# Substitutions in a minibinder against dynein light chain roadblock

The target was dynein light chain roadblock, from Amniota.

Target sequence: MAEVEETLKRLQSQKGVQGIIVVNTEGISIKSTMDNPTTTQYASLMHSFILKARSTMREIDPQNDLTFLRIRSKKNEIMVAPDKDYFLIVIQNPTE

Starting minibinder: RIVFFRKDSDIEFEIELPEDKIYDFSGRFSESDGKYYVKLYDKNDNLIATIEIDKEIYEFLLKN

Modelled complex:
Amino acid sequence: MAEVEETLKRLQSQKGVQGIIVVNTEGISIKSTMDNPTTTQYASLMHSFILKARSTMREIDPQNDLTFLRIRSKKNEIMVAPDKDYFLIVIQNPTE
Amino acid sequence: RIVFFRKDSDIEFEIELPEDKIYDFSGRFSESDGKYYVKLYDKNDNLIATIEIDKEIYEFLLKN
Repeated sequence: MAEVEETLKRLQSQKGVQGIIVVNTEGISIKSTMDNPTTTQYASLMHSFILKARSTMREIDPQNDLTFLRIRSKKNEIMVAPDKDYFLIVIQNPTE
Repeated sequence: RIVFFRKDSDIEFEIELPEDKIYDFSGRFSESDGKYYVKLYDKNDNLIATIEIDKEIYEFLLKN
């Protein structure tokens, strides 16, 4: 119960993390440390993008299994990690 | 290690696969016939993959 929220708060307190969003397999956020408009936008767009990226990588080699996606720009870094039942999205300051 | 950079059209995209298959790609935006794409290139500028995306995703990635 409170342990999941405390874990998210601990991850949020790590250096450079702007936000953390947990999204189900349908693209709907389950938990978020960010405001509602931001959460909805990131959840929908990153869920759609990682599914397309996963499909594309399987076309190259059917044995490919995308385990992690990082999109890094001058403004921020977005990381999406699929899990069995959900996706973890982390928004953080750019590294380097 | 793949990093997306928003300058001109140089975007790096990190994809991690099983331990012995790590790809290091550069991503470039492309649009054609009303469709939008992120194209992935290896370090030798060979086109490895093309990911078709919605306009909304395309604009979101450009904004970042």

Every structure and effect reported here came from computational prediction, not measurement.

## 1. F13Y and F60V

Together, F13Y and F60V were a large predicted regression from the starting binder. Binder Phe13, in strand 1, had rested against target Phe49, while Phe60, in the helix, lay against target Gln41, Tyr42, Leu45, Met46 and Ile78. The variant could not be placed reliably. Valine may have underfilled that broad patch, or the tyrosine hydroxyl may have suited its nonpolar neighbour poorly.

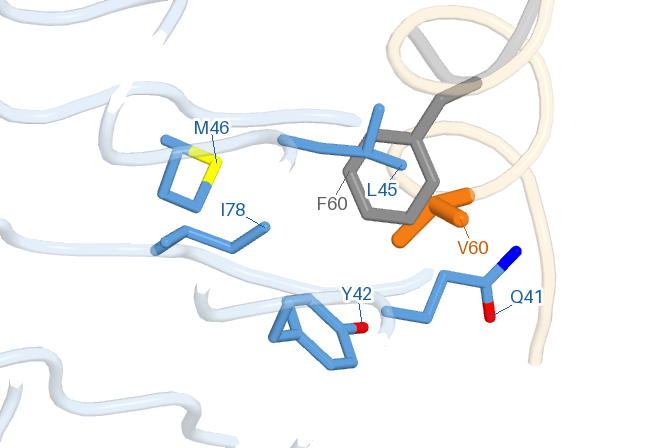
F60V near target Gln41, Tyr42, Leu45, Met46 and Ile78, with the old side chain gray, the new one orange and target residues blue. The close-ups each come from a single predicted structure, whose polar contacts are dashed; the description keeps to bonds found in a majority of the models.

## 2. V38T, D54E, F60M and L61F

V38T, D54E, F60M and L61F made for a worse predicted binder, with no trustworthy placement. Binder Val38 (strand 3) and Asp54 (loop) had been peripheral, but Leu61 had met target Phe49 and Ile71. Reshaping two adjacent hydrophobic helix residues plausibly spoiled the fit.

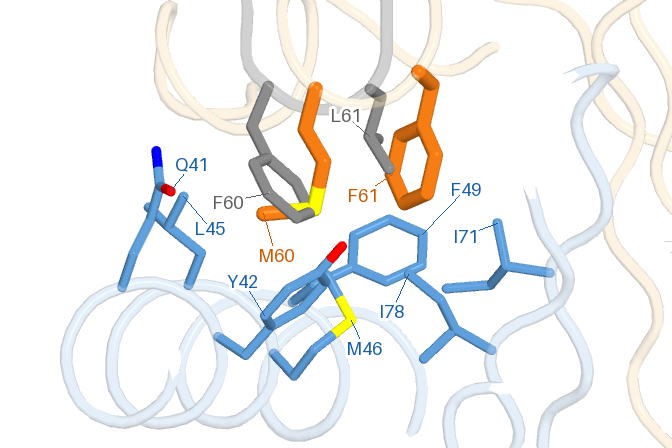
F60M and L61F with target Tyr42, Leu45, Met46, Phe49 and Ile71.

## 3. I48A, D54S and F60E

With I48A, D54S and F60E, predicted engagement was impaired, and the binding position became uncertain. Binder Ile48, in strand 4, had only grazed target Ile60, and Asp54 was similarly marginal. My main suspect was the glutamate, since burying a charge against target Leu45, Met46 and Ile78 would be costly.

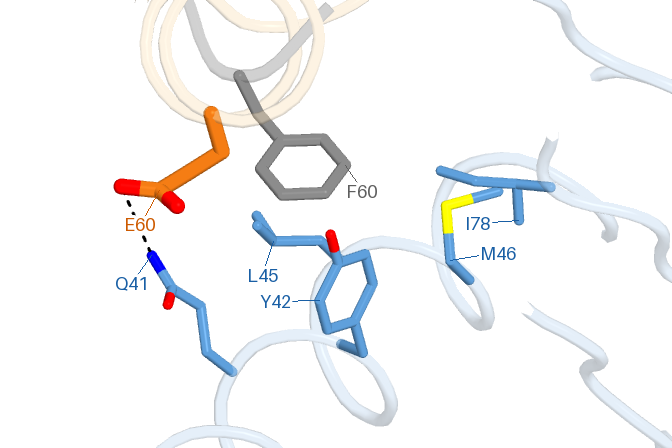
F60E with target Gln41, Tyr42, Leu45, Met46 and Ile78.

## 4. F4W, E12R, E16D and I53R

For F4W, E12R, E16D and I53R, predicted binding deteriorated sharply, leaving no dependable model of the complex. Binder Glu16 had paired its backbone with target Thr67 and Phe68, and aspartate favors strands less. The new arginines put positive charge near target Arg70 and Arg72 (position 12) and in a loop against target Phe49 (position 53). Tryptophan enlarged a loop residue touching target Arg72. Any of these could have hurt.

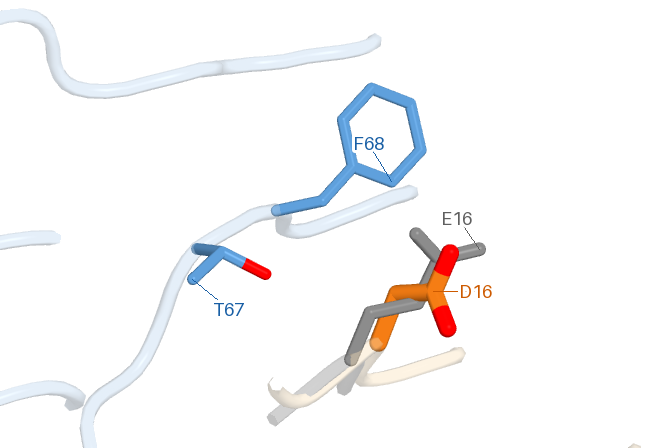
E16D with target Thr67 and Phe68.

## 5. R1E and I48L

The R1E and I48L variant was predicted to bind about as well as the start. Binder Arg1 had sat near the like charges of target Arg70 and Arg72, whereas Glu1 leaned on target Phe68. Binder Leu48 still just brushed target Ile60. Removing the apparent repulsion brought no net gain, so neither substitution was kept.

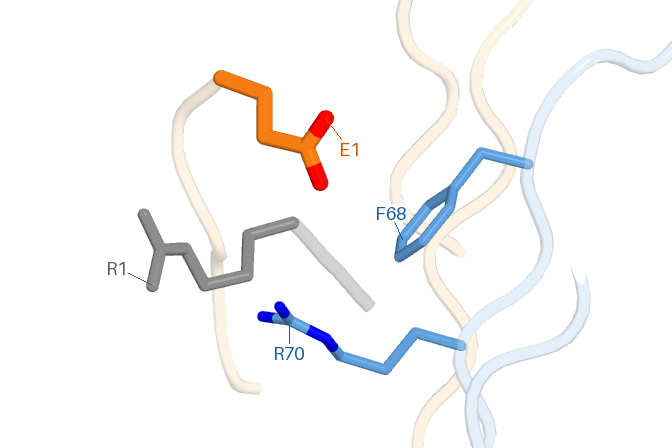
R1E with target Phe68 and Arg70, the old binder overlaid on the new pose.

## 6. D54P and E56Y

D54P and E56Y were predicted to leave a much poorer binder, whose placement was unreliable. Binder Asp54 had skimmed target Ser48 and Lys52, and Glu56, in the helix, had touched target Leu45. Proline may have distorted the preceding loop, or tyrosine may have crowded the interface.

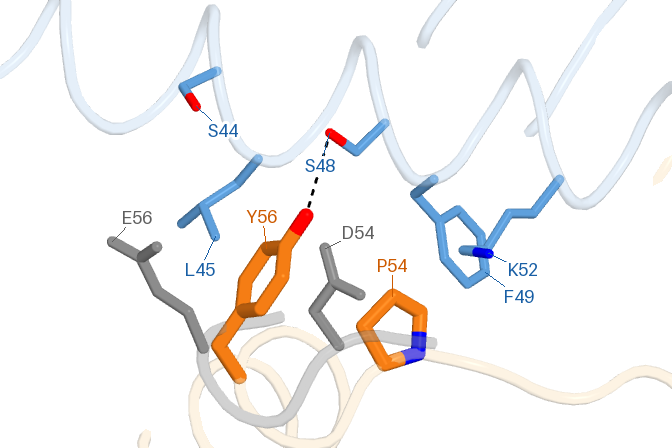
E56Y and D54P with target Ser44, Leu45, Ser48, Phe49 and Lys52.

## 7. F13L, E19N and E59D

F13L, E19N and E59D were a predicted improvement and were all carried forward. Binder Leu13 kept phenylalanine's contact with target Phe49 and added Leu69 and Ile71, suggesting a better fit between the target's helix and strand. Binder Phe5 also settled against target Arg72, Ser73 and Lys74. Binder positions 19 (loop) and 59 (helix) had no persistent contacts, making leucine the likeliest contributor, though it was not tested alone.

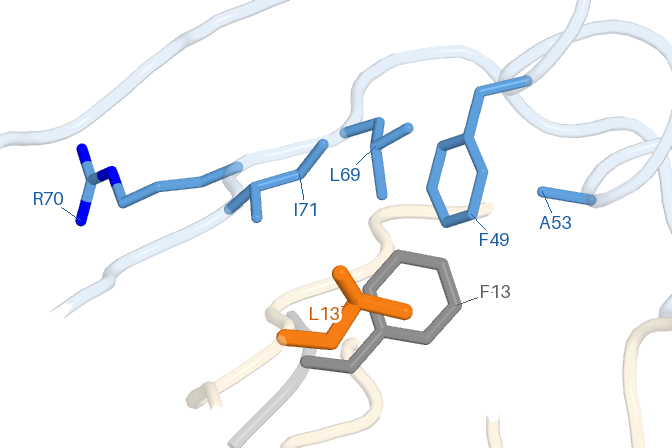
F13L with target Phe49, Ala53, Leu69, Arg70 and Ile71.

## 8. E12D and E56D

E12D and E56D made for an essentially unchanged predicted binder and were not kept. Binder position 12, in strand 1, held its backbone hydrogen bond to target Arg72, which a shorter side chain can make equally well. Binder position 56 remained at the fringe of target Leu45.

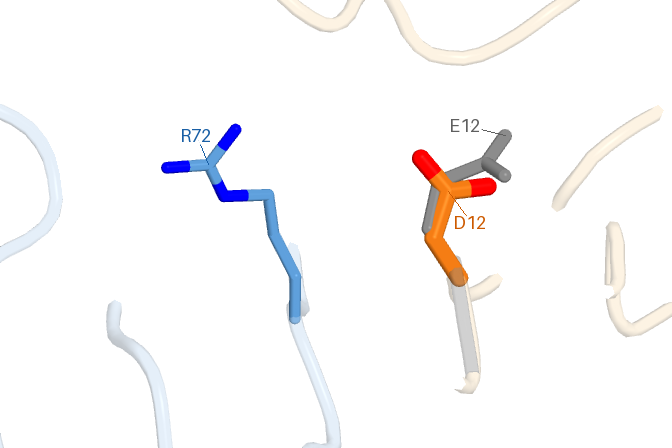
E12D with target Arg72.

## 9. I15M and T50Q

With I15M and T50Q, predicted engagement was roughly preserved, and neither was adopted. In binder strand 1, Met15 covered target Met57, Leu66 and Leu69 as isoleucine had, so this patch apparently accepted either hydrophobic shape. Binder position 50, in strand 4, stayed marginal to target Thr56.

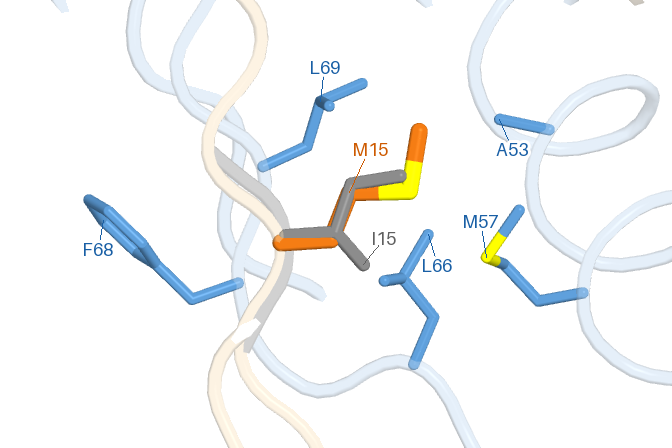
I15M with target Met57, Leu66 and Leu69.

## 10. I11Q, E16Y and L61F

For I11Q, E16Y and L61F, predicted binding deteriorated relative to the best design so far, design 7. In binder strand 1, polar Gln11 lost isoleucine's contact with target Ile71, and Tyr16 still touched target Phe68 but lost the backbone bonds to it and Thr67. Binder Phe61 added target Met46, and Glu14 gained a salt bridge to target Arg72, but these apparently could not offset the loosened strand pairing.

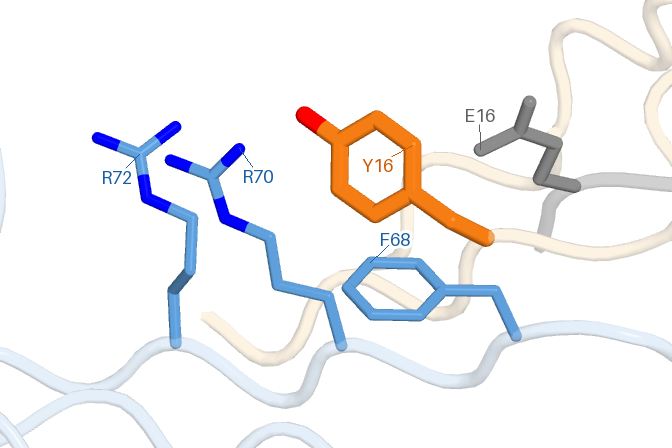
E16Y with target Phe68, Arg70 and Arg72, the old binder overlaid on the new pose.

## 11. V3T, E16T and E52Y

The V3T, E16T and E52Y variant was predicted to be weaker than design 7. Binder Thr16 kept the strand's hydrogen bonds, while Thr3 (loop) and Tyr52 (strand 4) only grazed target Arg72 and Lys52, respectively. Binder Phe5 lost target Arg72 and binder Tyr23 lost target Met57, but the substituted residues' own contacts did not explain the decline.

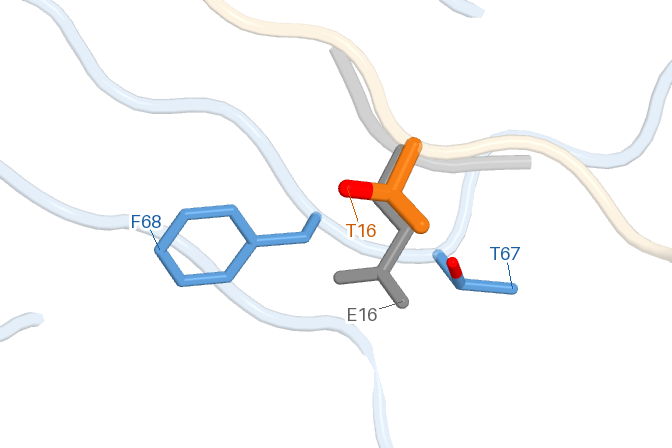
E16T with target Thr67 and Phe68.

## 12. E12D and P18S

E12D and P18S were predicted to give a much better binder, and both were kept. Binder Pro18, in the loop after strand 1, had rested on target Asp65 and Thr67. Serine, which has the backbone NH that proline lacks plus a hydroxyl, hydrogen-bonded to target Asn64 and the backbone of Asp65, extending the strand pairing. Binder Leu17 also gained target Asp61 and Asp65. Binder Asp12 kept its backbone bond and had appeared neutral in design 8, which pointed to serine as the cause.

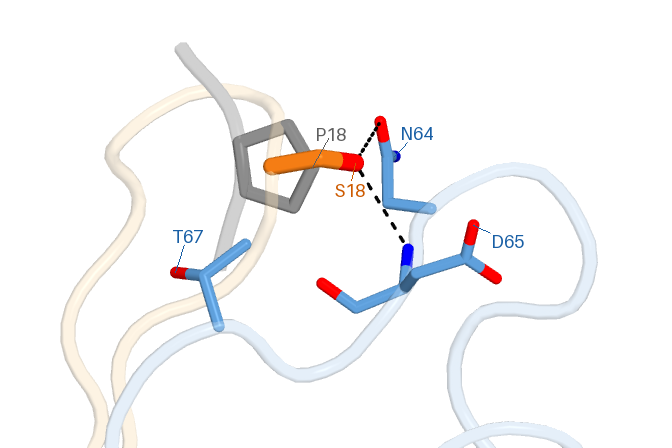
P18S with target Asn64, Asp65 and Thr67.

## 13. D12E, L17K and I53Y

D12E, L17K and I53Y were a large predicted regression from design 12. Binder Leu17, ending strand 1, had nestled among target Asp61, Asn64, Asp65 and Leu66. Lysine held no lasting contact there despite the nearby acids, suggesting the site needed nonpolar bulk. The binder shifted, and its Ser18 lost a hydrogen bond to target Asp65. Binder Glu12 traded its backbone bond for a salt bridge to target Arg70, while Tyr53 stayed on target Phe49.

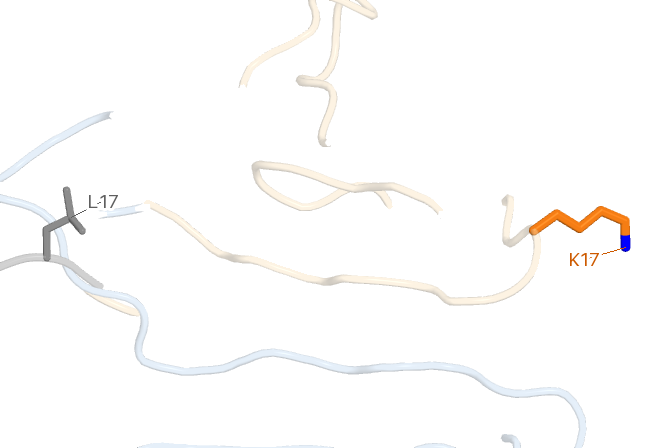
L17K, with the old binder overlaid on the new pose and no target residue close enough to draw.

## 14. F5L and E31I

F5L and E31I made for about the same predicted binding and were not kept. Binder Phe5, in a loop, no longer had stable contacts, whereas leucine reached target Arg72, Ser73 and Lys74. Binder position 31, in strand 2, stayed off the interface. Extra contact with this polar edge seemed to add little.

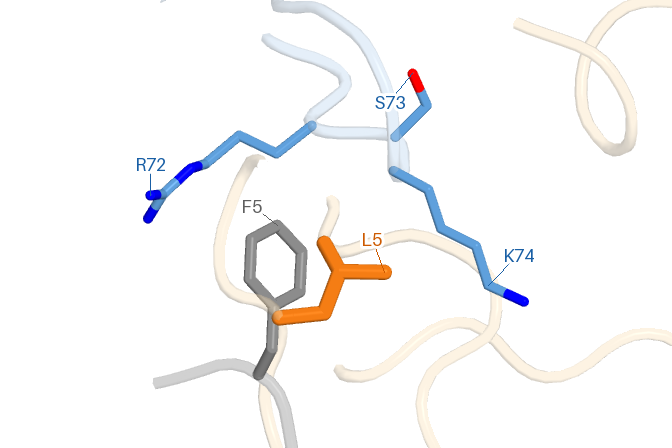
F5L with target Arg72, Ser73 and Lys74.

## 15. Y23W, I53F and F60M

With Y23W, I53F and F60M, predicted engagement was severely impaired. Binder Trp23, in strand 2, gave up tyrosine's contact with target Met57. Binder Met60 gained a backbone bond to target Asn76 but lost Met46 and Ile78, perhaps for want of the broad ring. Binder Phe53 reached target Ile71 as well as Phe49, apparently without compensating.

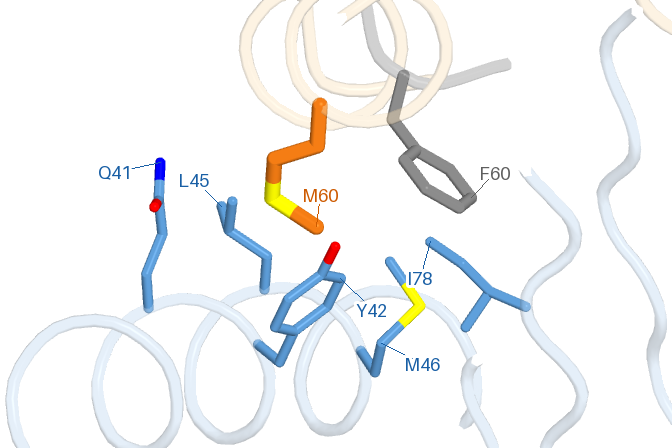
F60M with target Gln41, Tyr42, Leu45, Met46 and Ile78, the old binder overlaid on the new pose.

## 16. F5L, D20G, A49G and N64S

For F5L, D20G, A49G and N64S, predicted binding improved over design 12, and all four were carried forward. Binder Leu5 again met target Arg72, Ser73 and Lys74, though that had not helped in design 14. Binder Gly20 (strand 2) and Gly49 (strand 4) made little or no contact, and terminal Ser64 lost asparagine's hydrogen bond to target Ser73. Elsewhere, binder Leu17 gained target Met57 and binder Tyr23 gained target Ile60. The binder may have settled more closely, but no single substitution explained the gain.

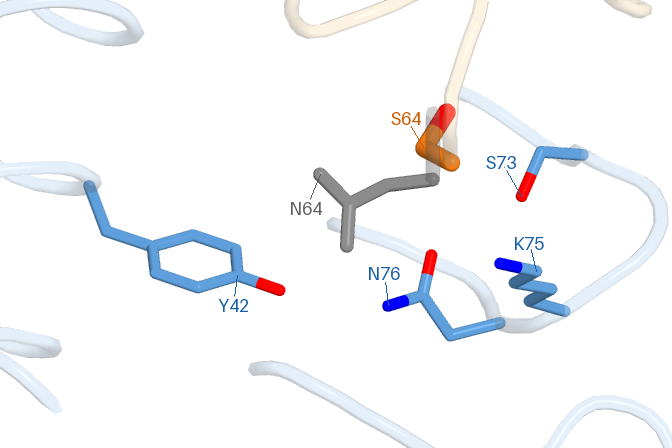
N64S with target Tyr42, Ser73, Lys75 and Asn76.

## 17. L5F, L13I and N19S

The L5F, L13I and N19S variant was predicted to be weaker than design 16. Binder Phe5 lost leucine's contacts, and Ile13 only skimmed target Phe49, perhaps because isoleucine branches closer to the backbone. Binder Ile11 also lost target Ile71. New hydrogen bonds from binder Ser18 and Ser19 to target Asn64 apparently did not make up for the lost packing.

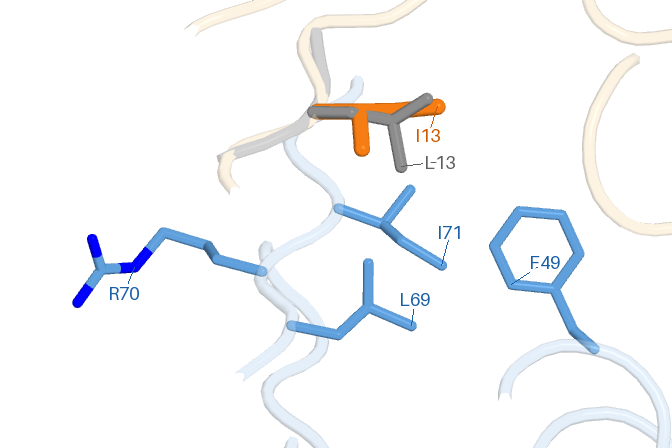
L13I with target Phe49, Leu69, Arg70 and Ile71.

## What the predictions favored

Design 16 was the best overall, with a confidently modelled interface and far better predicted binding than the start.

Final sequence: RIVFLRKDSDIDLEIELSNGKIYDFSGRFSESDGKYYVKLYDKNDNLIGTIEIDKEIYDFLLKS

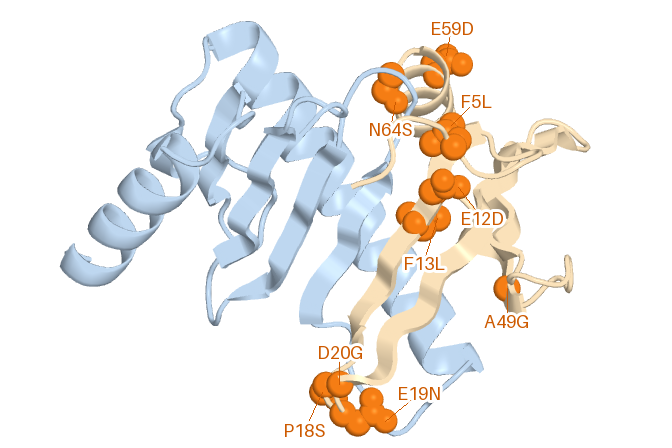
The final complex, with the target pale blue, the binder pale orange and side chains that differ from the start as orange spheres.

The predictions favored a binder strand paired backbone to backbone with the target, through positions 12, 14, 16 and 18, from target Arg72 to Asp65. Serine in place of binder Pro18 was the best-supported gain. The intervening side chains were hydrophobic: binder Ile11 against target Ile71, Leu13 against Phe49, isoleucine or methionine at 15 against Met57, Leu66 and Leu69, and Leu17 against Met57 and Leu66.

Target Phe49 was also covered by binder Ile51, Ile53, Ile57 and Leu61, while binder Phe60 filled the patch around target Tyr42, Leu45, Met46 and Ile78. Every design replacing binder Phe60, Leu61, Ile53 or Glu16 fared worse, although always alongside other substitutions. The predictions argued against putting polar or charged side chains into these hydrophobic contacts, and against trading strand pairing or close packing for salt bridges at the edge.